The target was glutathione S-transferase.

Target sequence: MLMDGAEDFRTKYVGMIYQNYDTGKDKYIEELPDRLSKFEAILSHNKSGFLVGDKVSIADYSLFDVLLNHQVLCSSCLDSFPAVKSFVEKMAARPKIKAFLESDAYKKLPINGNGKQ

Starting antibody Fv, numbered sequentially along each chain: VH: EVQLVESGGGLVQPGGSLRLSCAASGFTLSTYGIHWVRQAPGKGLEWVASINLLLEFISYADSVKGRFTISADTSKNTAYLQMNSLRAEDTAVYYCARDGPEVLRLNFRFGFAYWGQGTLVTVSS VL: DIQMTQSPSSLSASVGDRVTITCRASQSISSYLFAWYQQKPGKAPKLLIYSASSLASGVPSRFSGSRSGTDFTLTISSLQPEDFATYYCQQNNYHGVWTFGQGTKVELK

Folding the sequences together gives this model.
């Protein structure tokens, strides 16, 4: 299921961040294209630009959040994935989300609980 | 200081209605998920409903779907649980809870880090 | 639907004991979506561990969490008097449903 895919992606990221960041980061980034290609295919196929159906869902916010984390990890990681990149821009442009991302409350949060990014 | 204070519990007949309130302070309801969790006397925890206004998300447990409505009033920084068609098995202490501080990253899936002290609902004839 | 089954339902232990509680999910779930709570009588639950293995703020290091397949484990390395309580596991699945386990009561032997 599409929600399973976003949560699996987050699980791999969290595992790297909390358990092998110092030694596993470069390999994680090297493997990113394989993980991102799944989402590229799904987002390219669905004309709404969302993961499921024609309305935003919790799966979209879960994927959006973890993709924001990956842009900090590797700023160029979405350059080869235009549908994923467009999805991130679309979600970030939603009015309540945009206001939140620009807020001091958001900017003060660490990206991860252990300070790794 | 983050605080959650539930109110509105009491004794009600089967088929009746109650509205619970969760008054929040120390944070803005518009940016965090709020959850209702209940605990029947001597029993375990049961998730009831969740709302996140930022993510435009509302969800209900199957046991309450169609009978309960979760809502929030950002001007009062208060979440509500409207409970209709109450049954004896709805008897419980009702807690409201908020996602942990680590969950402001557009995610309500982390644990419930802040809890109120609960309000008792008794459904009895 | 995801079912969360804790074992044991209760246990008796002495101060200083190593205590292990297991929570089995009925299907594979992300570690990110898993938490442990402690609840003492008459009190609200307290978050102990989120994301399967991350300690919540102010939780002592004697608490730890781990995962093997669909089995999640809470371990207390050396039980203290304040640790006698009921422990609950919880999952949040991408279906927007939160599920608690039935609880494990840890009692003084």
């Amino acid at each position: 299921m599409l929600m399973d895919g976003a949560e699996d992606f987050r699980t791999k990221y969290v595992g790297m961040i909390y358990q092998n960041y110092d030694t596993g980061k470069d390999k994680y980034i090297e493997e990113l294209p394989d993980r991102l290609s799944k989402f590229e295919a799904i987002l390219s196929h669905n004309k709404s630009g969302f993961l499921v159906g024609d309305k935003v869902s919790i799966a979209d916010y879960s994927l959006f959040d973890v993709l924001l984390n990956h842009q900090v990890l590797c700023s160029s990681c979405l350059d080869s994935f235009p549908a994923v990149k467009s999805f991130v821009e679309k979600m970030a442009a939603r009015p309540k989300i945009k206001a939140f991302l620009e807020s001091d409350a958001y900017k003060k949060l660490p990206i991860n609980g252990n300070g790794k990014q | 200081e983050v605080q959650l204070v539930e109110s509105g519990g009491g004794l009600v007949q089967p088929g009746g209605s109650l509205r619970l309130s969760c008054a929040a302070s120390g944070f803005t309801l518009s940016t965090y998920g709020i959850h209702w969790v209940r605990q029947a006397p001597g029993k375990g925890l049961e998730w009831v409903a969740s709302i996140n206004l930022l993510l435009e998300f509302i969800s209900y447990a199957d046991s309450v779907k169609g009978r309960f409505t979760i809502s929030a009033d950002t001007s009062k920084n208060t979440a509500y649980l409207q409970m209709n068609s109450l049954r004896a098995e709805d008897t419980a202490v009702y807690y409201c809870a908020r996602d942990g501080p680590e969950v402001l990253r557009l995610n309500f899936r982390f644990g419930f880090a802040y809890w109120g002290q609960g309000t008792l609902v008794t459904v009895s004839s | 639907d995801i079912q969360m089954t804790q074992s044991p339902s209760s246990l008796s232990a002495s101060v200083g004991d190593r205590v292990t509680i297991t929570c089995r999910a009925s299907q594979s779930i992300s570690s990110y979506l898993f938490a442990w709570y402690q609840q003492k009588p008459g009190k609200a639950p307290k978050l102990l561990i989120y994301s399967a293995s991350s300690l919540a703020s102010g939780v002592p290091s004697r608490f730890s969490g781990s995962r093997s397949g669909t089995d999640f484990t809470l371990t207390i390395s050396s039980l203290q008097p304040e640790d006698f309580a009921t422990y609950y596991c919880q999952q949040n699945n991408y279906h927007g449903v939160w599920t608690f386990g039935q609880g494990t009561k840890v009692e003084l032997k």

All structures and binding outcomes here were predicted by computation, and none was measured.

Round 1 paired heavy-chain Thr31Ser with light-chain Ser30Gly and was computed to be about neutral. The starting antibody had no reliable placement on the target. In the variant, Ser31 in CDR-H1 made no consistent contact, and Gly30 in CDR-L1 only grazed target Asp4 and Glu7. The starting design remained the parent sequence, the one on which further mutations were made.

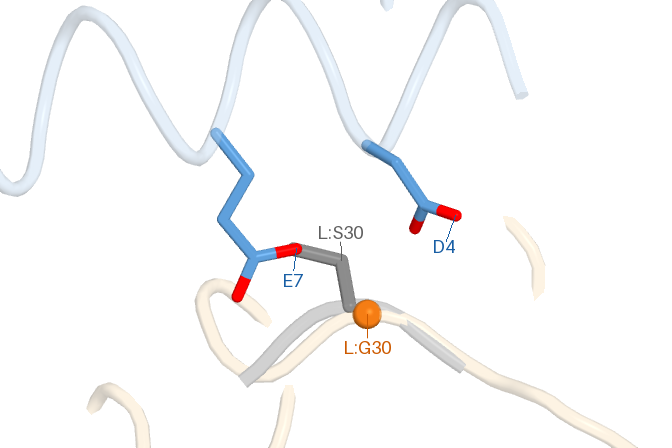
Light-chain Ser30Gly near target Asp4 and Glu7, with the binders superposed, the old side chain gray, the new one orange and target residues blue. Only one of the repeated predictions is pictured each time, with dashes for its possible hydrogen bonds; the description keeps to bonds found in a majority of the models.

In round 2, heavy-chain Leu54Val and Arg105Ile were expected to reduce affinity. They shortened a hydrophobic side chain in CDR-H2 and removed a positive charge from CDR-H3. Neither antibody could be placed reliably, so contacts offered no explanation, and the pair was dropped.

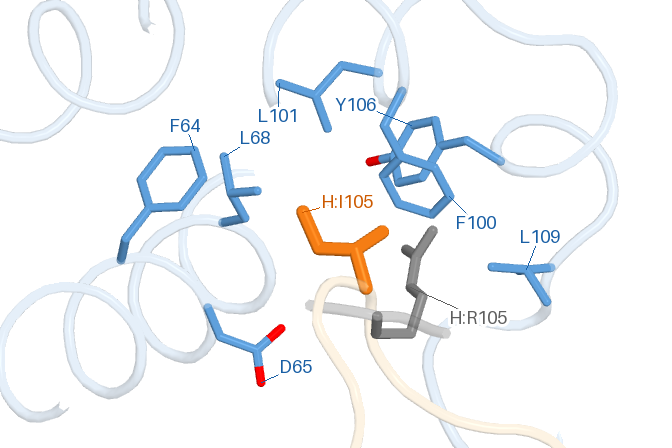
Heavy-chain Arg105Ile, shown with target residues including Phe100, Tyr106 and Leu109.

Round 3 introduced heavy-chain Phe57Leu and light-chain Tyr94Leu, which were computed to be strongly favorable. The antibody now took up a defined position. In CDR-L3, Leu94 rested against target Met3 and formed a backbone-to-backbone hydrogen bond with target Ile58, while Leu57 in CDR-H2 brushed target Val56, Ile58 and Tyr61. Trading aromatic rings for smaller aliphatic side chains may have let the loops settle closer. Both mutations entered the parent sequence.

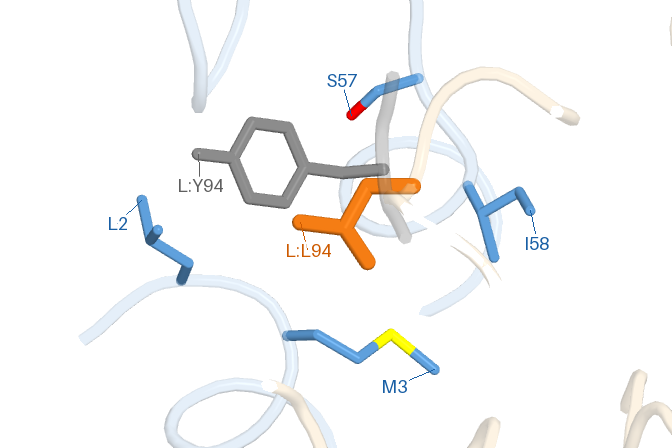
Light-chain Tyr94Leu with target Leu2, Met3, Ser57 and Ile58, the binders superposed.

Heavy-chain Leu106Ile and light-chain Trp98Phe, in round 4, were expected to enhance affinity and were both kept. Like the leucine before it, Ile106 in CDR-H3 lay against target Phe64, Asp65 and Phe100, with its backbone hydrogen-bonded to Asp65. Light-chain position 98 had no consistent contact in either form.

The differences appeared elsewhere, suggesting a subtle reseating. Light-chain Tyr32 gained packing with target Asp4 and a hydrogen bond to Asp8, and light-chain Leu94 reached target Val52. Meanwhile, heavy-chain Arg105 lost its hydrogen bond to the target Leu109 backbone, and light-chain Leu33 left target Ile58.

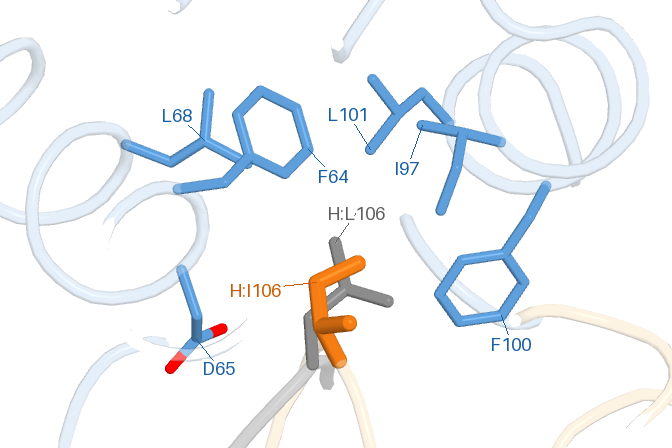
Heavy-chain Leu106Ile among target residues including Phe64, Asp65 and Phe100.

Round 5 tried heavy-chain Leu57Asp and Phe108Ile, a pair computed to be strongly unfavorable. Leu57 had packed against target Ile58, and Phe108 in CDR-H3 against target Ile58, Tyr61 and Ser62. Neither replacement held a contact. A carboxylate probably suited this largely nonpolar patch poorly, and the β-branched isoleucine may have had the wrong shape to reach it. The parent sequence was unchanged.

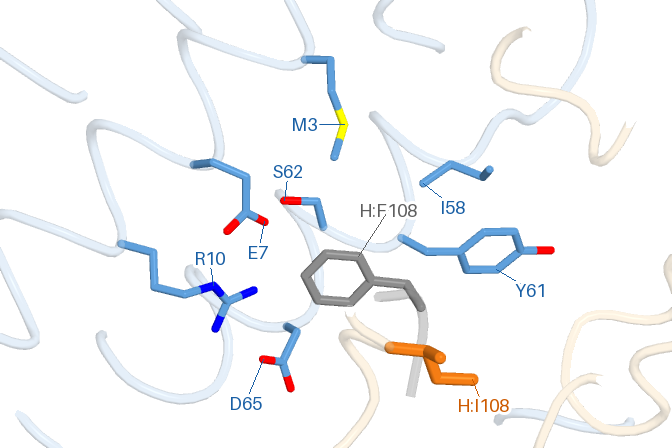
Heavy-chain Phe108Ile with target residues including Ile58, Tyr61 and Ser62.

Reduced affinity was expected from round 6, which combined heavy-chain Glu102Gln and Phe110Tyr in CDR-H3. The antibody sat differently on the target. Gln102 met target Leu109, where the glutamate had made no lasting contact, while Tyr110 gave up the phenylalanine's packing with target Ile58 and only skimmed Leu109 and Pro110. The added hydroxyl may have been unwelcome beside Ile58, but the shift obscured the cause. Neither mutation was kept.

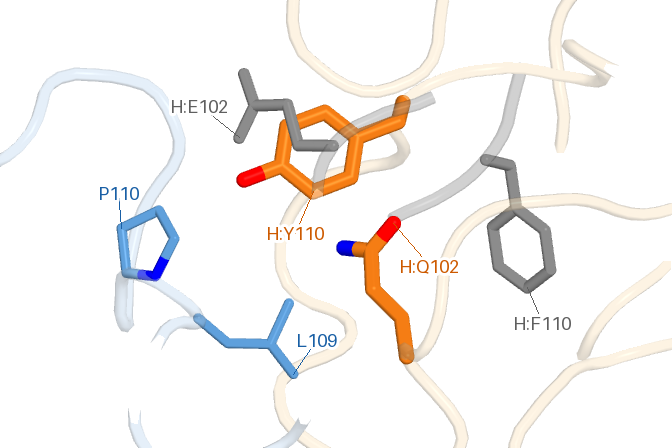
Heavy-chain Phe110Tyr and Glu102Gln with target Leu109 and Pro110, the binders superposed.

Round 7 made heavy-chain Leu57Phe and Phe112Met, with essentially no change in predicted affinity. The restored phenylalanine covered target Ser57 and Tyr61 as well as Ile58, and heavy-chain position 112 had no stable contact before or after. Position 57 therefore seemed to accept either hydrophobic residue. This hinted that light-chain Tyr94Leu had mattered more in round 3, although no variant isolated it. The parent sequence stood.

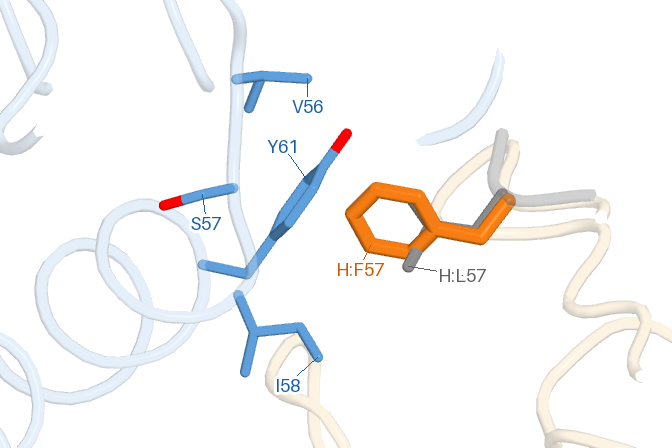
Heavy-chain Leu57Phe beside target Val56, Ser57, Ile58 and Tyr61.

In round 8, heavy-chain Thr31Ile and Phe108Leu were computed to be favorable. Ile31 leaned on target Phe100, as the threonine had. Leu108 retained target Tyr61 and Ser62 but exchanged Ile58 for Asp65, and heavy-chain Arg105 recovered its hydrogen bond to the target Leu109 backbone. Leucine branches farther from the backbone than isoleucine, which may explain why it held a site that Ile108 had lost. Both mutations joined the parent sequence.

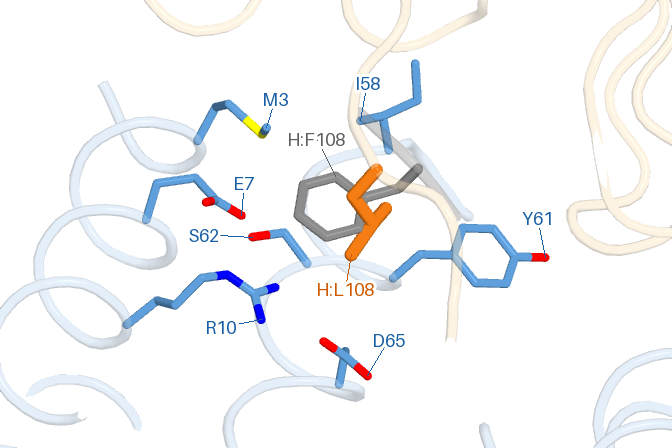
Heavy-chain Phe108Leu with target residues including Ile58, Tyr61, Ser62 and Asp65.

Light-chain Tyr32Arg and Leu94Asn followed in round 9 and were expected to reduce affinity sharply. Tyr32 had packed against target Asp4 and Glu7 and hydrogen-bonded to Asp8. Arginine instead touched target Met3 and formed a salt bridge with Glu7, but came close to the positive Arg10. Asn94 kept the backbone bond to target Ile58 and added a hydrogen bond to the Ala59 backbone, yet lost the leucine's packing with Met3, Val52 and Ala59. The new polar contacts apparently could not replace the lost packing, and the pair was discarded.

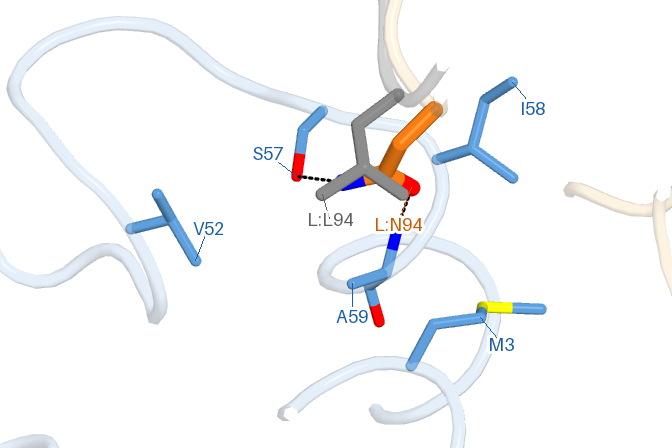
Light-chain Leu94Asn among target Met3, Val52, Ser57, Ile58 and Ala59.

Round 10, heavy-chain Leu54Glu with light-chain Ser31Asn, was computed to be highly unfavorable and was not carried forward. Leu54 had nestled against target Lys96, Ile97 and Phe100, whereas Ser31 had only grazed target Asp4. The variant had no dependable placement. Burying a charge against Ile97 and Phe100 was a plausible cause, even with a lysine nearby, though the light-chain mutation could have contributed.

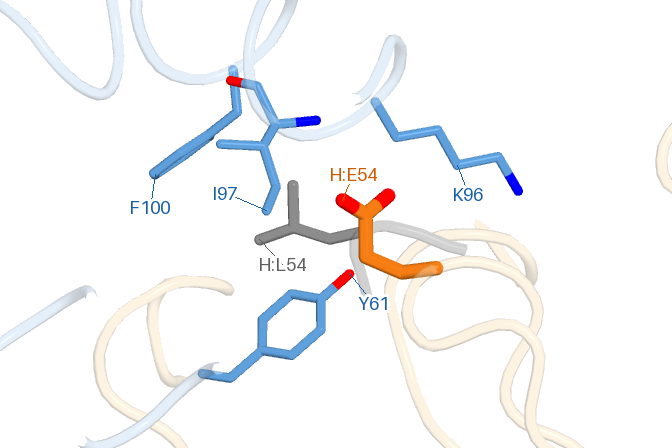
Heavy-chain Leu54Glu with target Tyr61, Lys96, Ile97 and Phe100.

For heavy-chain Leu53Glu and Leu104Asp in round 11, a large reduction in affinity was expected. Position 53 lightly touched target Lys96 in both forms, and Asp104 lost the leucine's marginal contact with target Leu109. Farther away, heavy-chain Leu57 left target Ile58, and heavy-chain Leu108 moved onto it from Tyr61 and Ser62. The charges may thus have disturbed the loops even from the edge of the interface. The parent sequence was retained.

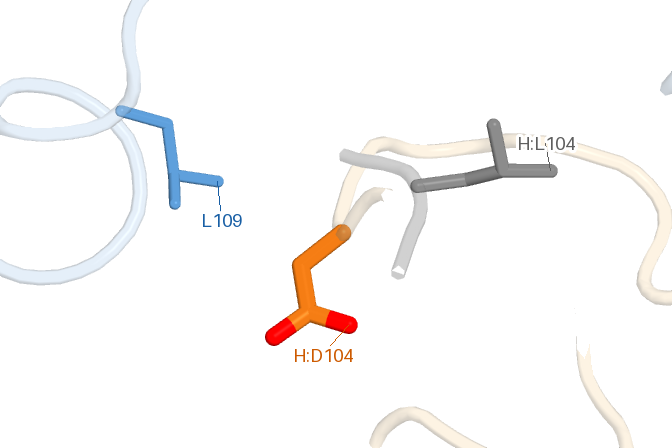
Heavy-chain Leu104Asp near target Leu109.

Round 12 combined heavy-chain Ile31Thr with light-chain Asn92Gly and left predicted affinity about level, so neither was adopted. Threonine met target Phe100 just as isoleucine had, and Gly92 lost only a faint contact with target Ile58. Light-chain Ser30 gained target Met1, while heavy-chain Ile106 lost target Phe64 and light-chain Leu33 lost target Met3. The tolerated reversion pointed tentatively to Phe108Leu as the larger influence in round 8, but the accompanying glycine left this unsettled.

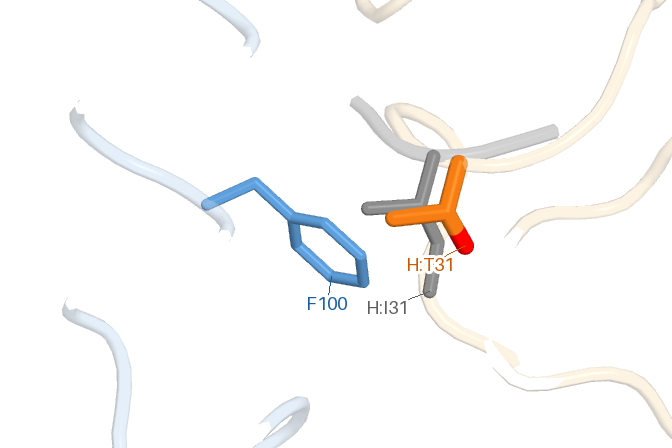
Heavy-chain Ile31Thr beside target Phe100.

Heavy-chain Ile106Pro and Leu108Phe, in round 13, were computed to be strongly unfavorable and were set aside. Between them, the parent residues had covered target Tyr61, Ser62, Phe64, Asp65 and Phe100, but the variant could not be positioned with confidence. Since earlier parent sequences had accommodated Phe108, proline was the likelier disruption. It restricts the backbone and lacks an amide hydrogen, at a position whose backbone had bonded to target Asp65 in some models.

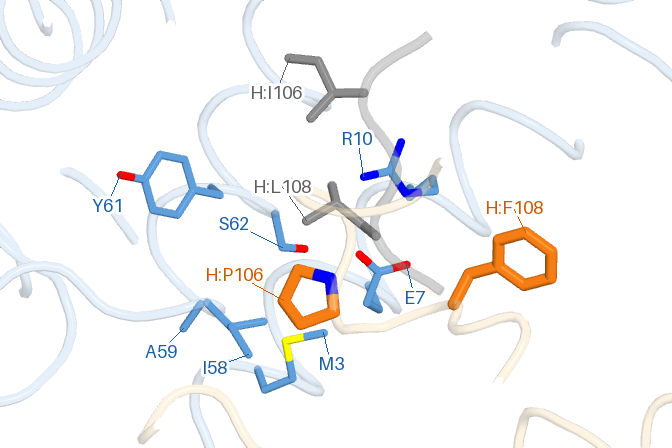
Heavy-chain Leu108Phe and Ile106Pro with target residues including Ile58, Tyr61 and Ser62, the binders superposed.

Round 14 brought light-chain Ser30Asp and Gly96Ser, which were expected to reduce affinity greatly. Ser30 had hydrogen-bonded to target Asp4. Aspartate bonded to the backbone of target Met1 and Asp4 and packed against both and Met3, but put its negative charge beside that of Asp4. Light-chain position 96 still only brushed target Ile58. Despite some gains elsewhere, heavy-chain Arg109 lost its salt bridge to target Glu7, and heavy-chain Leu57 and Arg105 lost packing. Repulsion and these losses may have outweighed the added contacts, and both mutations were dropped.

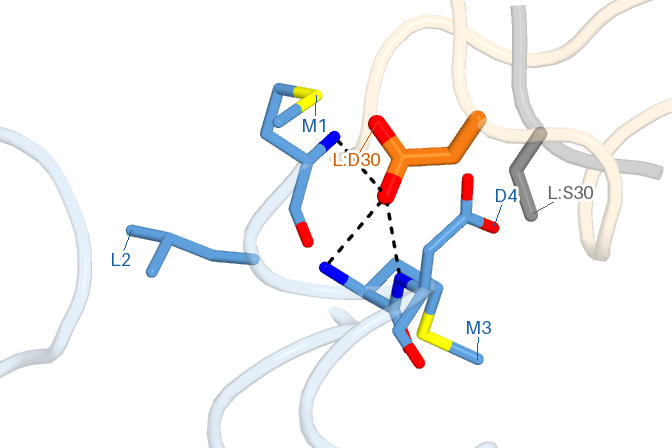
Light-chain Ser30Asp with target Met1, Leu2, Met3 and Asp4.

In round 15, heavy-chain Phe110Leu and light-chain Ser28Tyr were computed to be unfavorable and were not retained. Tyr28 turned a glancing contact with target Met1 into packing and hydrogen-bonded to target Asp4. However, Leu110 no longer reached target Ile58, heavy-chain Leu108 left target Asp65, and heavy-chain Arg109 lost its salt bridge to target Glu7 while also escaping Arg10. The peripheral gain seemingly did not repay a looser CDR-H3.

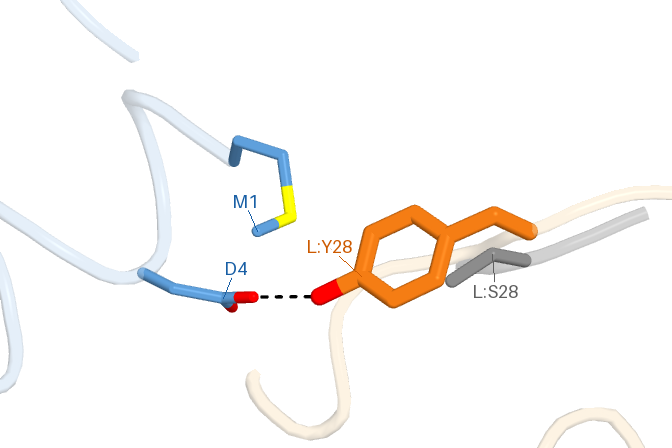
Light-chain Ser28Tyr beside target Met1 and Asp4.

The best design was the parent sequence established in round 8. It carried heavy-chain Thr31Ile, Phe57Leu, Leu106Ile and Phe108Leu with light-chain Tyr94Leu and Trp98Phe, which together were expected to enhance affinity greatly over the start.

Its sequence: VH: EVQLVESGGGLVQPGGSLRLSCAASGFTLSIYGIHWVRQAPGKGLEWVASINLLLELISYADSVKGRFTISADTSKNTAYLQMNSLRAEDTAVYYCARDGPEVLRINLRFGFAYWGQGTLVTVSS VL: DIQMTQSPSSLSASVGDRVTITCRASQSISSYLFAWYQQKPGKAPKLLIYSASSLASGVPSRFSGSRSGTDFTLTISSLQPEDFATYYCQQNNLHGVFTFGQGTKVELK

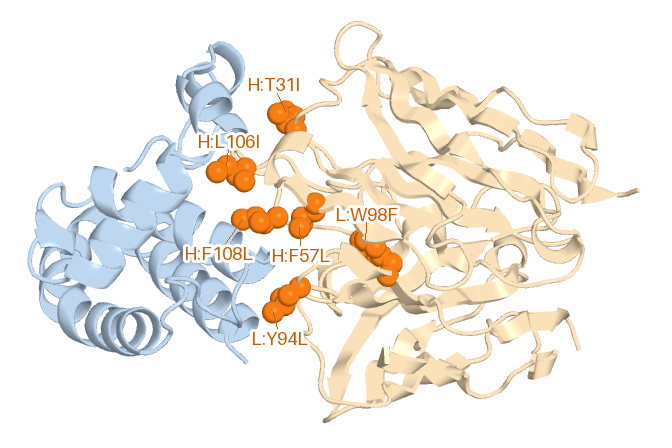
The whole final complex, with the target pale blue, the binder pale orange and side chains that differ from the start as orange spheres.

The predictions favored hydrophobic coverage of the target's helical surface. Light-chain Leu94 fitted target Met3, Val52 and Ala59 while bonding to the Ile58 backbone, and heavy-chain Phe110 and a leucine or phenylalanine at heavy-chain 57 covered Ile58. Heavy-chain Ile106 and Leu108 lay along the target helix bearing Tyr61 and Asp65, while heavy-chain Leu54 and an isoleucine or threonine at heavy-chain 31 met target Phe100. Around this core, the preferred model placed neutral hydrogen-bonding residues, light-chain Ser30 and Tyr32, at target Asp4 and Asp8. Heavy-chain Glu56 and Arg109 formed salt bridges with target Arg94 and Glu7, respectively, and heavy-chain Arg105 bonded to the target Leu109 backbone.

Because mutations came in pairs, each single-position preference remained an inference. With that caveat, the predictions argued against acidic replacements for the heavy-chain loop leucines, charges at light-chain 30 or 32, a polar residue at light-chain 94, proline at heavy-chain 106, and tyrosine or leucine at heavy-chain 110. They favored preserving the hydrophobic packing over adding polar contacts at its expense.